Designing a nanobody against a DUF6438 domain protein

The target is a DUF6438 domain-containing protein from an Acidobacteriota bacterium.

Target sequence: MAEVKIEIKRDGSSTGCIGCTAEYSASIDGNGIVNYEGYSGIRLKGKHTFSISVEQVKDLISDFKKINFFALEDKYIDKKLPNGMTQFVDHAVKITTTLTVVNKTKSVFNFYGAPKELDQLQEKIHGIIIKLQQND

Starting nanobody, numbered sequentially along the chain: EVQLVESGGGLVQAGGSLRLSCAASGSLDLIYGEGWYRQAPGKQRVVVASIASYGNTGYSNSVKGRFTISRDNAKNTVYLQMNSLKPEDTAVYYCWLGRRSGESYWGQGTQVTVSS

Modelled complex:
Amino acid sequence: MAEVKIEIKRDGSSTGCIGCTAEYSASIDGNGIVNYEGYSGIRLKGKHTFSISVEQVKDLISDFKKINFFALEDKYIDKKLPNGMTQFVDHAVKITTTLTVVNKTKSVFNFYGAPKELDQLQEKIHGIIIKLQQND
Amino acid sequence: EVQLVESGGGLVQAGGSLRLSCAASGSLDLIYGEGWYRQAPGKQRVVVASIASYGNTGYSNSVKGRFTISRDNAKNTVYLQMNSLKPEDTAVYYCWLGRRSGESYWGQGTQVTVSS
């Protein structure tokens, strides 16, 4: 059985969107066990365990493969422009995503300038986490 | 590119109500949140109310209980229902939309004036 773990740390505290300040961490293993800790800006505080289907885990792993996650930068904090200048933003959500497959681990910090596909995957995971809390 | 079109501002007596609308069009993928900010003369633009992409709402303390933000997903329109208006609510109100990427878009602003 392949060793798989997806880890998310989300920090919305600096976004400037009052209702968007969710701060939590979560891990999803290959069996669909979700270990969650809510910190602030989110309904469910503290440590909780949830479950998603193995099919959902396989779908997420497929998404990580499609975006070539292991080849991404370690950090996205700004965008380099063709004129040599650097573009950055003051207010955005900070998301660290870590994927472990067997003996291989990659962690990506995303604030600004990441590929759109990474943003999409991170919001998909966030949606899963939010829906789990609504059922608790 | 995102375009925000605001409506509903005006002059109202203290204690009255107004409803602001903000219709969004253009590329609406990866929206993080939407909301309303306001700027009174000589003051900084400050957040009034927000609604996250998954429906969670937030309010500044000065408007909590009097203002309600809501969203019609079919029309891509965000509303701000403003009840029990006070003279201190007088400001230019701006619709805001933020992408997950950190990009912000603003409406043109609509004047709300509350007379005593």

All structures and binding effects here are model predictions, and experiments might show something different.

Problem: The first candidate carries Y59F in the nanobody's CDR2, where the tyrosine only grazes target I18. Does losing its hydroxyl matter?

Solution: Predicted affinity is essentially unchanged, so the starting sequence remains the working design. F59 grazes I18 too, suggesting that the hydroxyl contributes little.

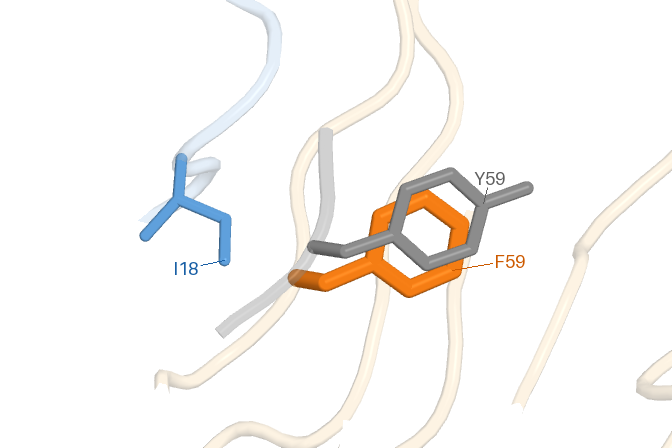
Y59F near target I18, with the old side chain gray, the new one orange and target residues blue. Throughout, dashed lines are the polar contacts of just the one model drawn; a bond that most other predictions lack is treated as absent in the text.

Problem: In CDR3, E103 has no steady contact with the target. What does E103D do?

Solution: It is predicted to strengthen binding and joins the working design. D103 forms a salt bridge with target K79 and a hydrogen bond to Y112. The shorter side chain probably holds its charge more steadily near these partners.

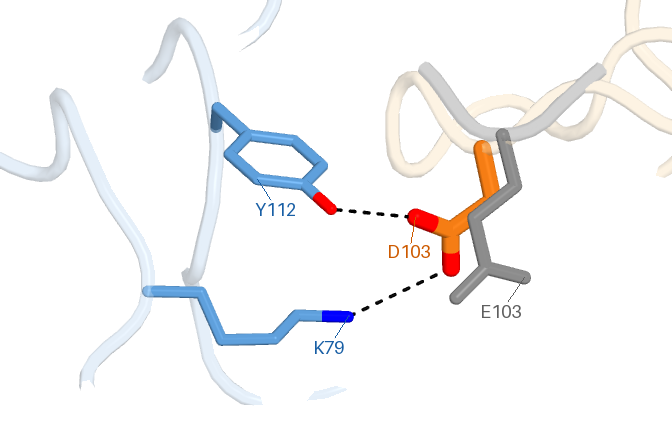
E103D with target K79 and Y112.

Problem: G58S alters a CDR2 glycine that brushes target I18 and G19. R100Y replaces a CDR3 arginine that lies against target V93 and I95, salt-bridges D119 and E123, hydrogen-bonds to Q122 and sits near the like-charged R10. How does the pair fare?

Solution: It ranks far worse and is dropped. No reliable binding pose emerges. Either new side chain might fit poorly, but their effects cannot be separated.

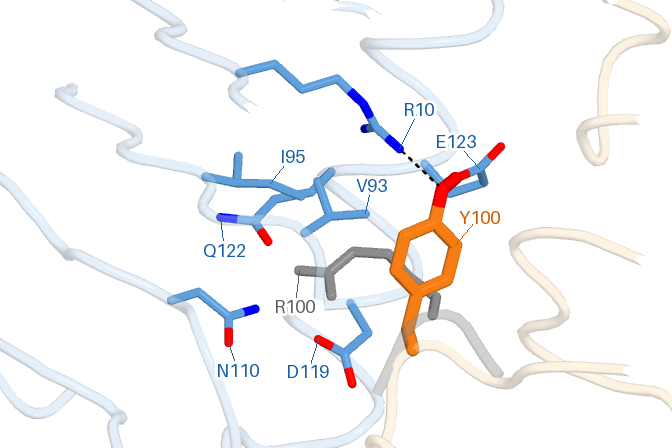
R100Y among target R10, V93, D119 and E123.

Problem: G33 in CDR1 lightly touches target C17 and C20, while Y54 in CDR2 rests against H126 and G127 and hydrogen-bonds to the E123 backbone. What follows from G33I with Y54R?

Solution: Predicted affinity falls sharply, and neither mutation is kept. The nanobody cannot be placed with confidence. Isoleucine may crowd the target's cysteines, or arginine may be a poor substitute for the ring.

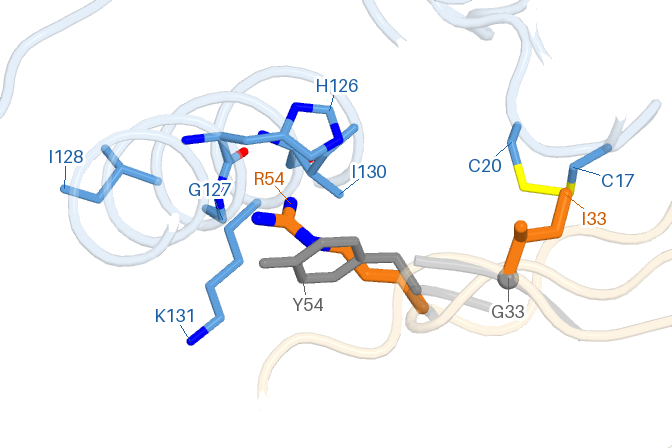
G33I and Y54R overlaid on the earlier pose, near target C17, C20 and H126.

Problem: D29 in CDR1 forms a salt bridge with target K116, and A52 in CDR2 sits against C20. What is the effect of D29S with A52V?

Solution: The candidate is predicted to bind much worse and is set aside. Its pose is uncertain. Serine cannot make the salt bridge, and valine may be too bulky beside C20.

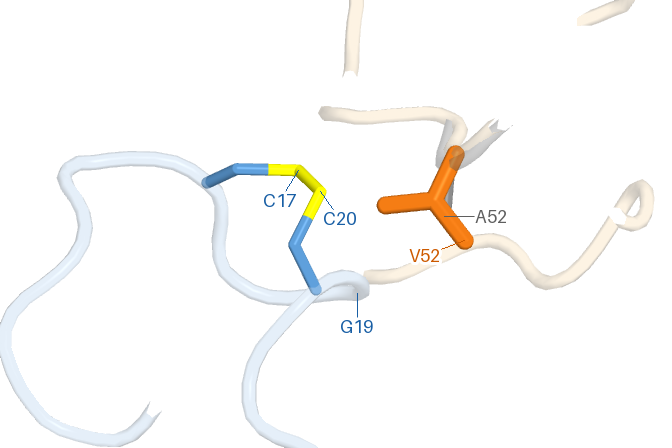
A52V overlaid on the earlier pose, beside target C17, G19 and C20.

Problem: S50 in CDR2 touches target C17 and hydrogen-bonds to the backbone of I18 and G19. R99 in CDR3 has no lasting target contact. How do S50D and R99Y perform together?

Solution: Predicted affinity rises greatly, and both enter the working design. D50 keeps the serine's contacts and adds packing against I18, while Y99 makes no steady contact. Nanobody Y32 and Y54 switch their backbone hydrogen bonds to target T15 and A22, respectively. A carboxylate accepts hydrogen bonds well from backbone NH groups, so D50 may anchor this target loop, although Y99 could contribute indirectly.

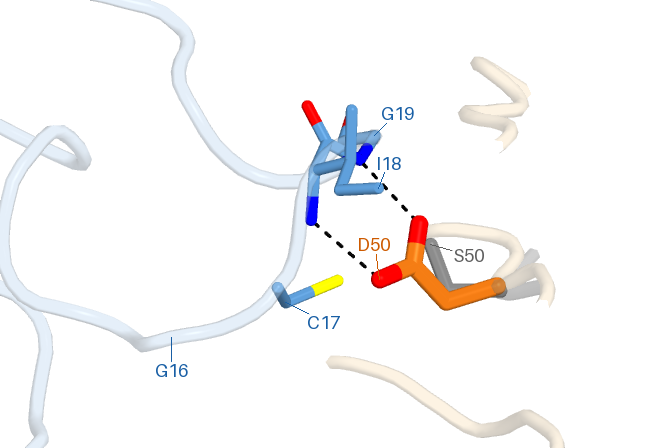
S50D against target residues G16 to G19.

Problem: The next candidate combines D50S, at the aspartate holding target C17, I18 and G19, with A52L, at the alanine touching C20. What happens?

Solution: The predicted effect is strongly negative, so both are discarded. No convincing complex forms. Serine at 50 allowed a pose earlier, which casts suspicion on leucine crowding C20, though losing aspartate may also hurt.

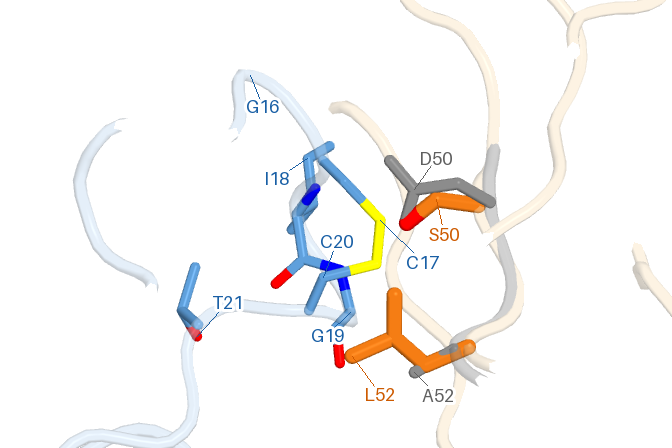
D50S and A52L overlaid on the earlier pose, along target residues G16 to T21.

Problem: L30 in CDR1 lies along the target helix at K116, D119, Q120 and E123, and R100 salt-bridges D119 and E123. How does L30D with R100H compare?

Solution: It ranks far worse and is not retained. D30 still touches target K116 but brings a negative charge close to D119. H100 hydrogen-bonds to E123 without either salt bridge, and nanobody D29 loses its bridge to K116. Charge repulsion and reduced packing at position 30 are plausible causes, though histidine may share the blame.

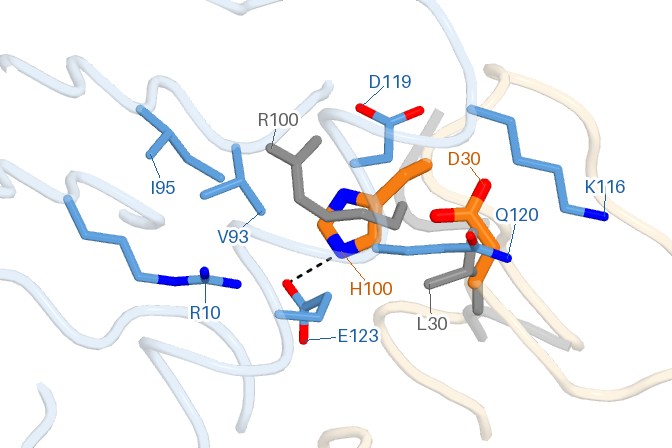
L30D and R100H with target K116, D119, Q120 and E123.

Problem: D50 hydrogen-bonds to the target backbone at I18 and G19. What does D50F do alone?

Solution: It is predicted to weaken binding severely, and D50 stays. The nanobody has no dependable pose. Phenylalanine cannot supply those hydrogen bonds and is probably too large for the site.

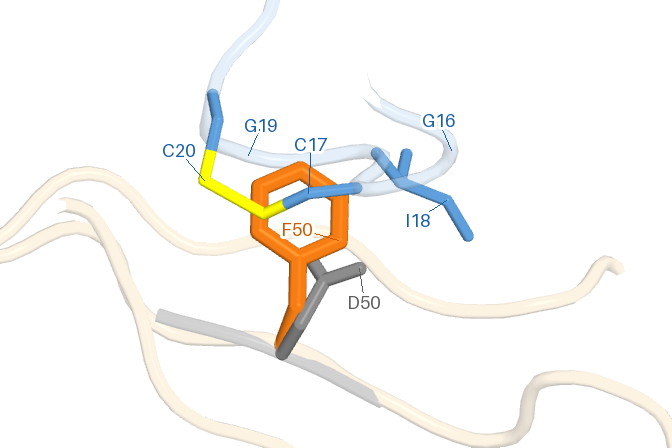
D50F overlaid on the earlier pose, beside target residues G16 to C20.

Problem: Y54 now contacts target A22, H126 and I130 and hydrogen-bonds to the A22 backbone. What comes of Y54N?

Solution: Predicted affinity falls, so tyrosine remains. N54 retains only the I130 contact. Asparagine seems too short to span the target's loop and helix as the ring does.

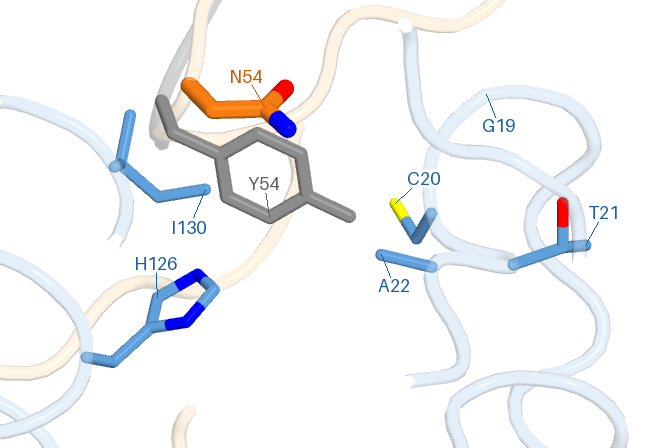
Y54N near target A22, H126 and I130.

Problem: L30N changes the leucine on the target's K116 to E123 helix, and D50S changes the aspartate at I18 and G19. How does this combination rank?

Solution: It ranks much worse, leaving the working design unchanged. Its placement on the target is unreliable. Losing nonpolar packing and the carboxylate together may loosen two attachment points at once.

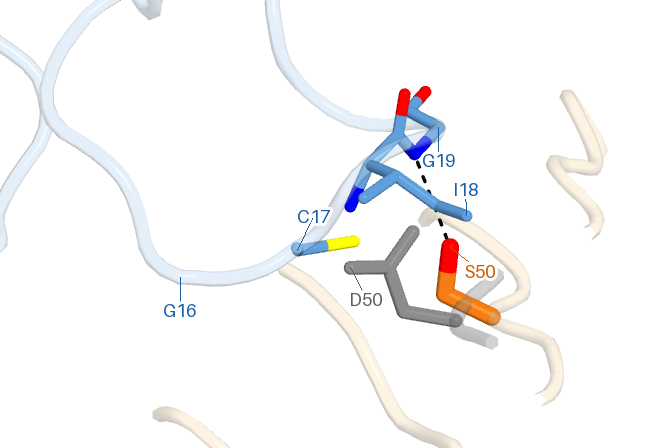
D50S beside target C17, I18 and G19.

Problem: Y59 skims target I18, while R100 bridges to D119 and E123 and lies near R10. What results from Y59S with R100V?

Solution: The candidate is predicted to bind better and becomes the working design. S59 still skims I18, and V100 nestles against D119 and E123. Nanobody Y32 gains contact with target V93, while D29 loses its bridge to K116. The arginine's salt bridges are therefore dispensable here. A compact side chain may fit well while avoiding repulsion from R10, but S59 could also contribute.

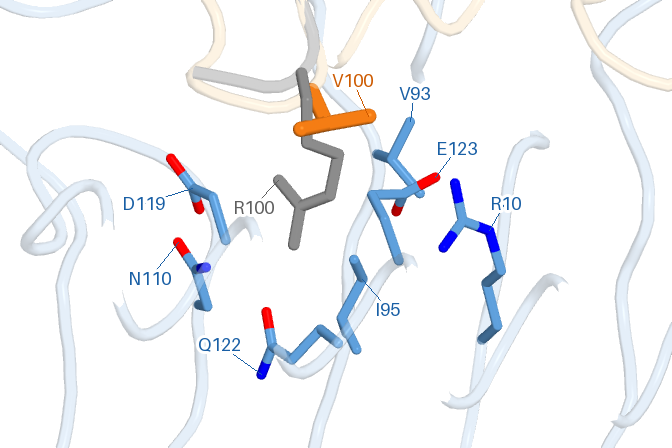
R100V among target R10, V93, D119 and E123.

Problem: D50 grips target C17, I18 and G19, and S59 is at the edge of I18. What do D50T and S59T do?

Solution: Predicted affinity drops steeply, and neither is adopted. T59 remains peripheral, while T50 loses the G19 hydrogen bond and the I18 packing. Nanobody Y32 and N56 also lose their bonds to the target backbone at T15 and G41, though D29 regains K116. A weaker hold on the loop is the likeliest explanation.

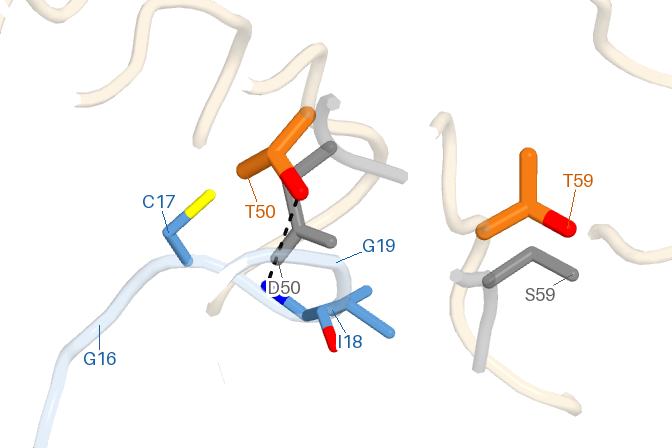
D50T and S59T with target residues G16 to G19.

Problem: Y32 in CDR1 lies against target T15, C20 and V93 and hydrogen-bonds to the T15 backbone. G102 in CDR3 lightly touches V89, H91, A92 and Y112. How does Y32L with G102L fare?

Solution: The predicted effect is negative, and the pair is dropped. L32 reaches only C20. L102 gains packing against target V89, A92 and Y112, but nanobody D103 loses both K79 and Y112. The added bulk may displace D103, compounding the loss of the tyrosine.

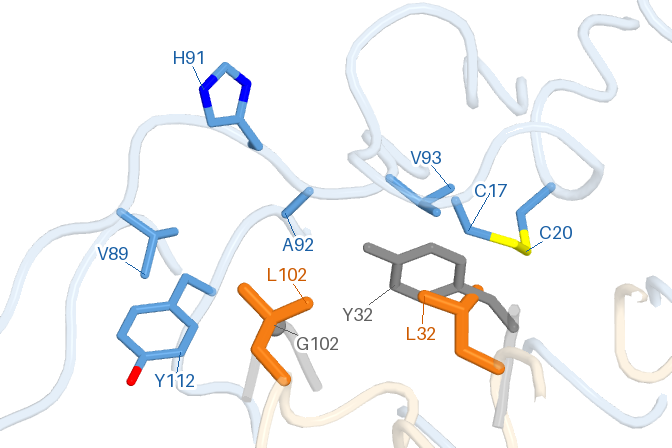
Y32L and G102L near target C20, V89, A92, V93 and Y112.

Problem: G102 brushes the target around Y112, and D103 bonds to K79 and Y112. What is expected from G102S with D103P?

Solution: The candidate is predicted to bind worse and is not carried forward. S102 just grazes Y112, and P103 rests against it with neither polar bond. Nanobody S101 gains hydrogen bonds to target N110 and G113, which apparently fail to compensate.

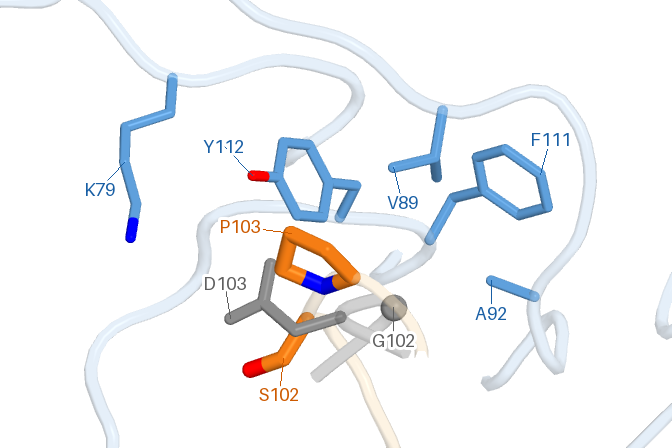
G102S and D103P near target K79, A92 and Y112.

Problem: D50Y puts a ring with a hydroxyl where aspartate bonds to the target's I18 and G19 backbone. What is the outcome?

Solution: Predicted affinity falls heavily, so aspartate is kept. No trustworthy pose is found. As with phenylalanine, the ring probably does not fit.

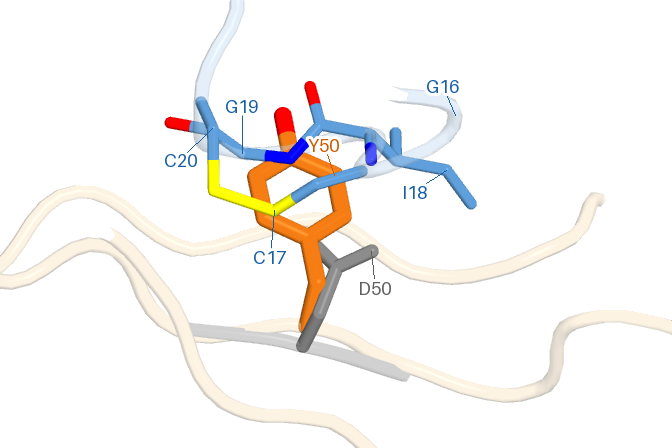
D50Y overlaid on the earlier pose, beside target residues G16 to C20.

Problem: D50 holds target C17, I18 and G19, and D103 engages K79 and Y112. How do D50S and D103E compare?

Solution: Together they rank far worse and are set aside. S50 keeps both backbone hydrogen bonds but loses the I18 packing, and E103 keeps both partners. These contacts do not explain so large a loss. Serine's neutral hydroxyl may bond more weakly than a carboxylate, and glutamate also ranked below aspartate earlier.

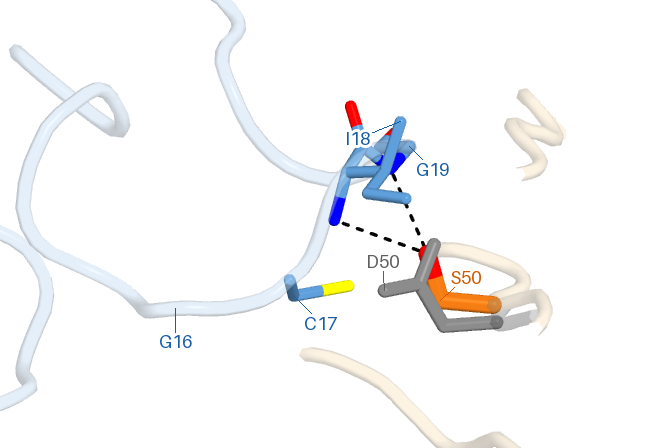
D50S with target residues G16 to G19.

Problem: Y32 contacts target T15, C20 and V93 and bonds to the T15 backbone. What does Y32T do alone?

Solution: It is predicted to weaken binding, and Y32 stays. T32 touches only C20, just as leucine did, suggesting that this position needs the tyrosine's reach.

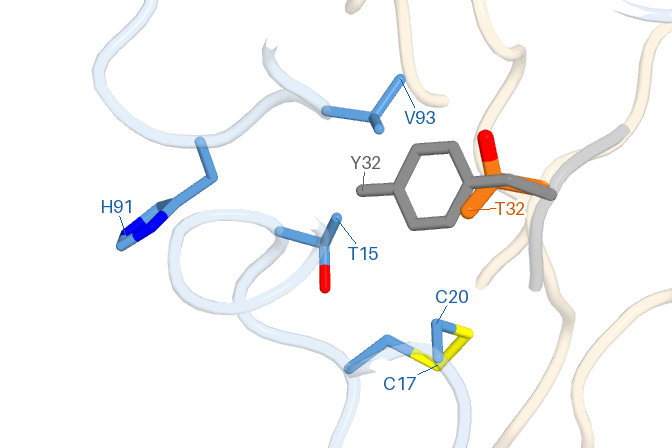
Y32T near target T15, C20 and V93.

The best design overall carries S50D, Y59S, R99Y, R100V and E103D. It has a confidently modelled interface and is predicted to bind far better than the starting nanobody.

Final sequence: EVQLVESGGGLVQAGGSLRLSCAASGSLDLIYGEGWYRQAPGKQRVVVADIASYGNTGSSNSVKGRFTISRDNAKNTVYLQMNSLKPEDTAVYYCWLGYVSGDSYWGQGTQVTVSS

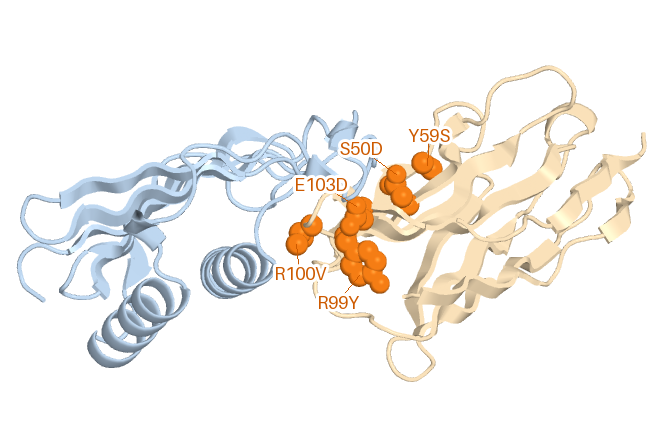
The final complex, with the target pale blue, the nanobody pale orange and side chains that differ from the start as orange spheres.

The predictions favor a binder that grips the target's T15 to A22 loop. Aspartate at nanobody position 50 is preferred for bonding to the I18 and G19 backbone, with V47, A52 and W96 packing around the loop. Tyrosines at 32 and 54 combine broad contact with backbone hydrogen bonds. Against the target helix at D119 and E123, the predictions favor nonpolar L30 and compact V100, while D103 supplies a short acidic partner for target K79 and Y112. Position 59 appears tolerant.

The predictions argue against aromatic rings at 50 and smaller replacements for either tyrosine. With less certainty, because these mutations came in pairs, they also disfavor serine or threonine at 50, polar residues at 30, rings at 100, proline at 103 and added bulk at 33, 52 or 102.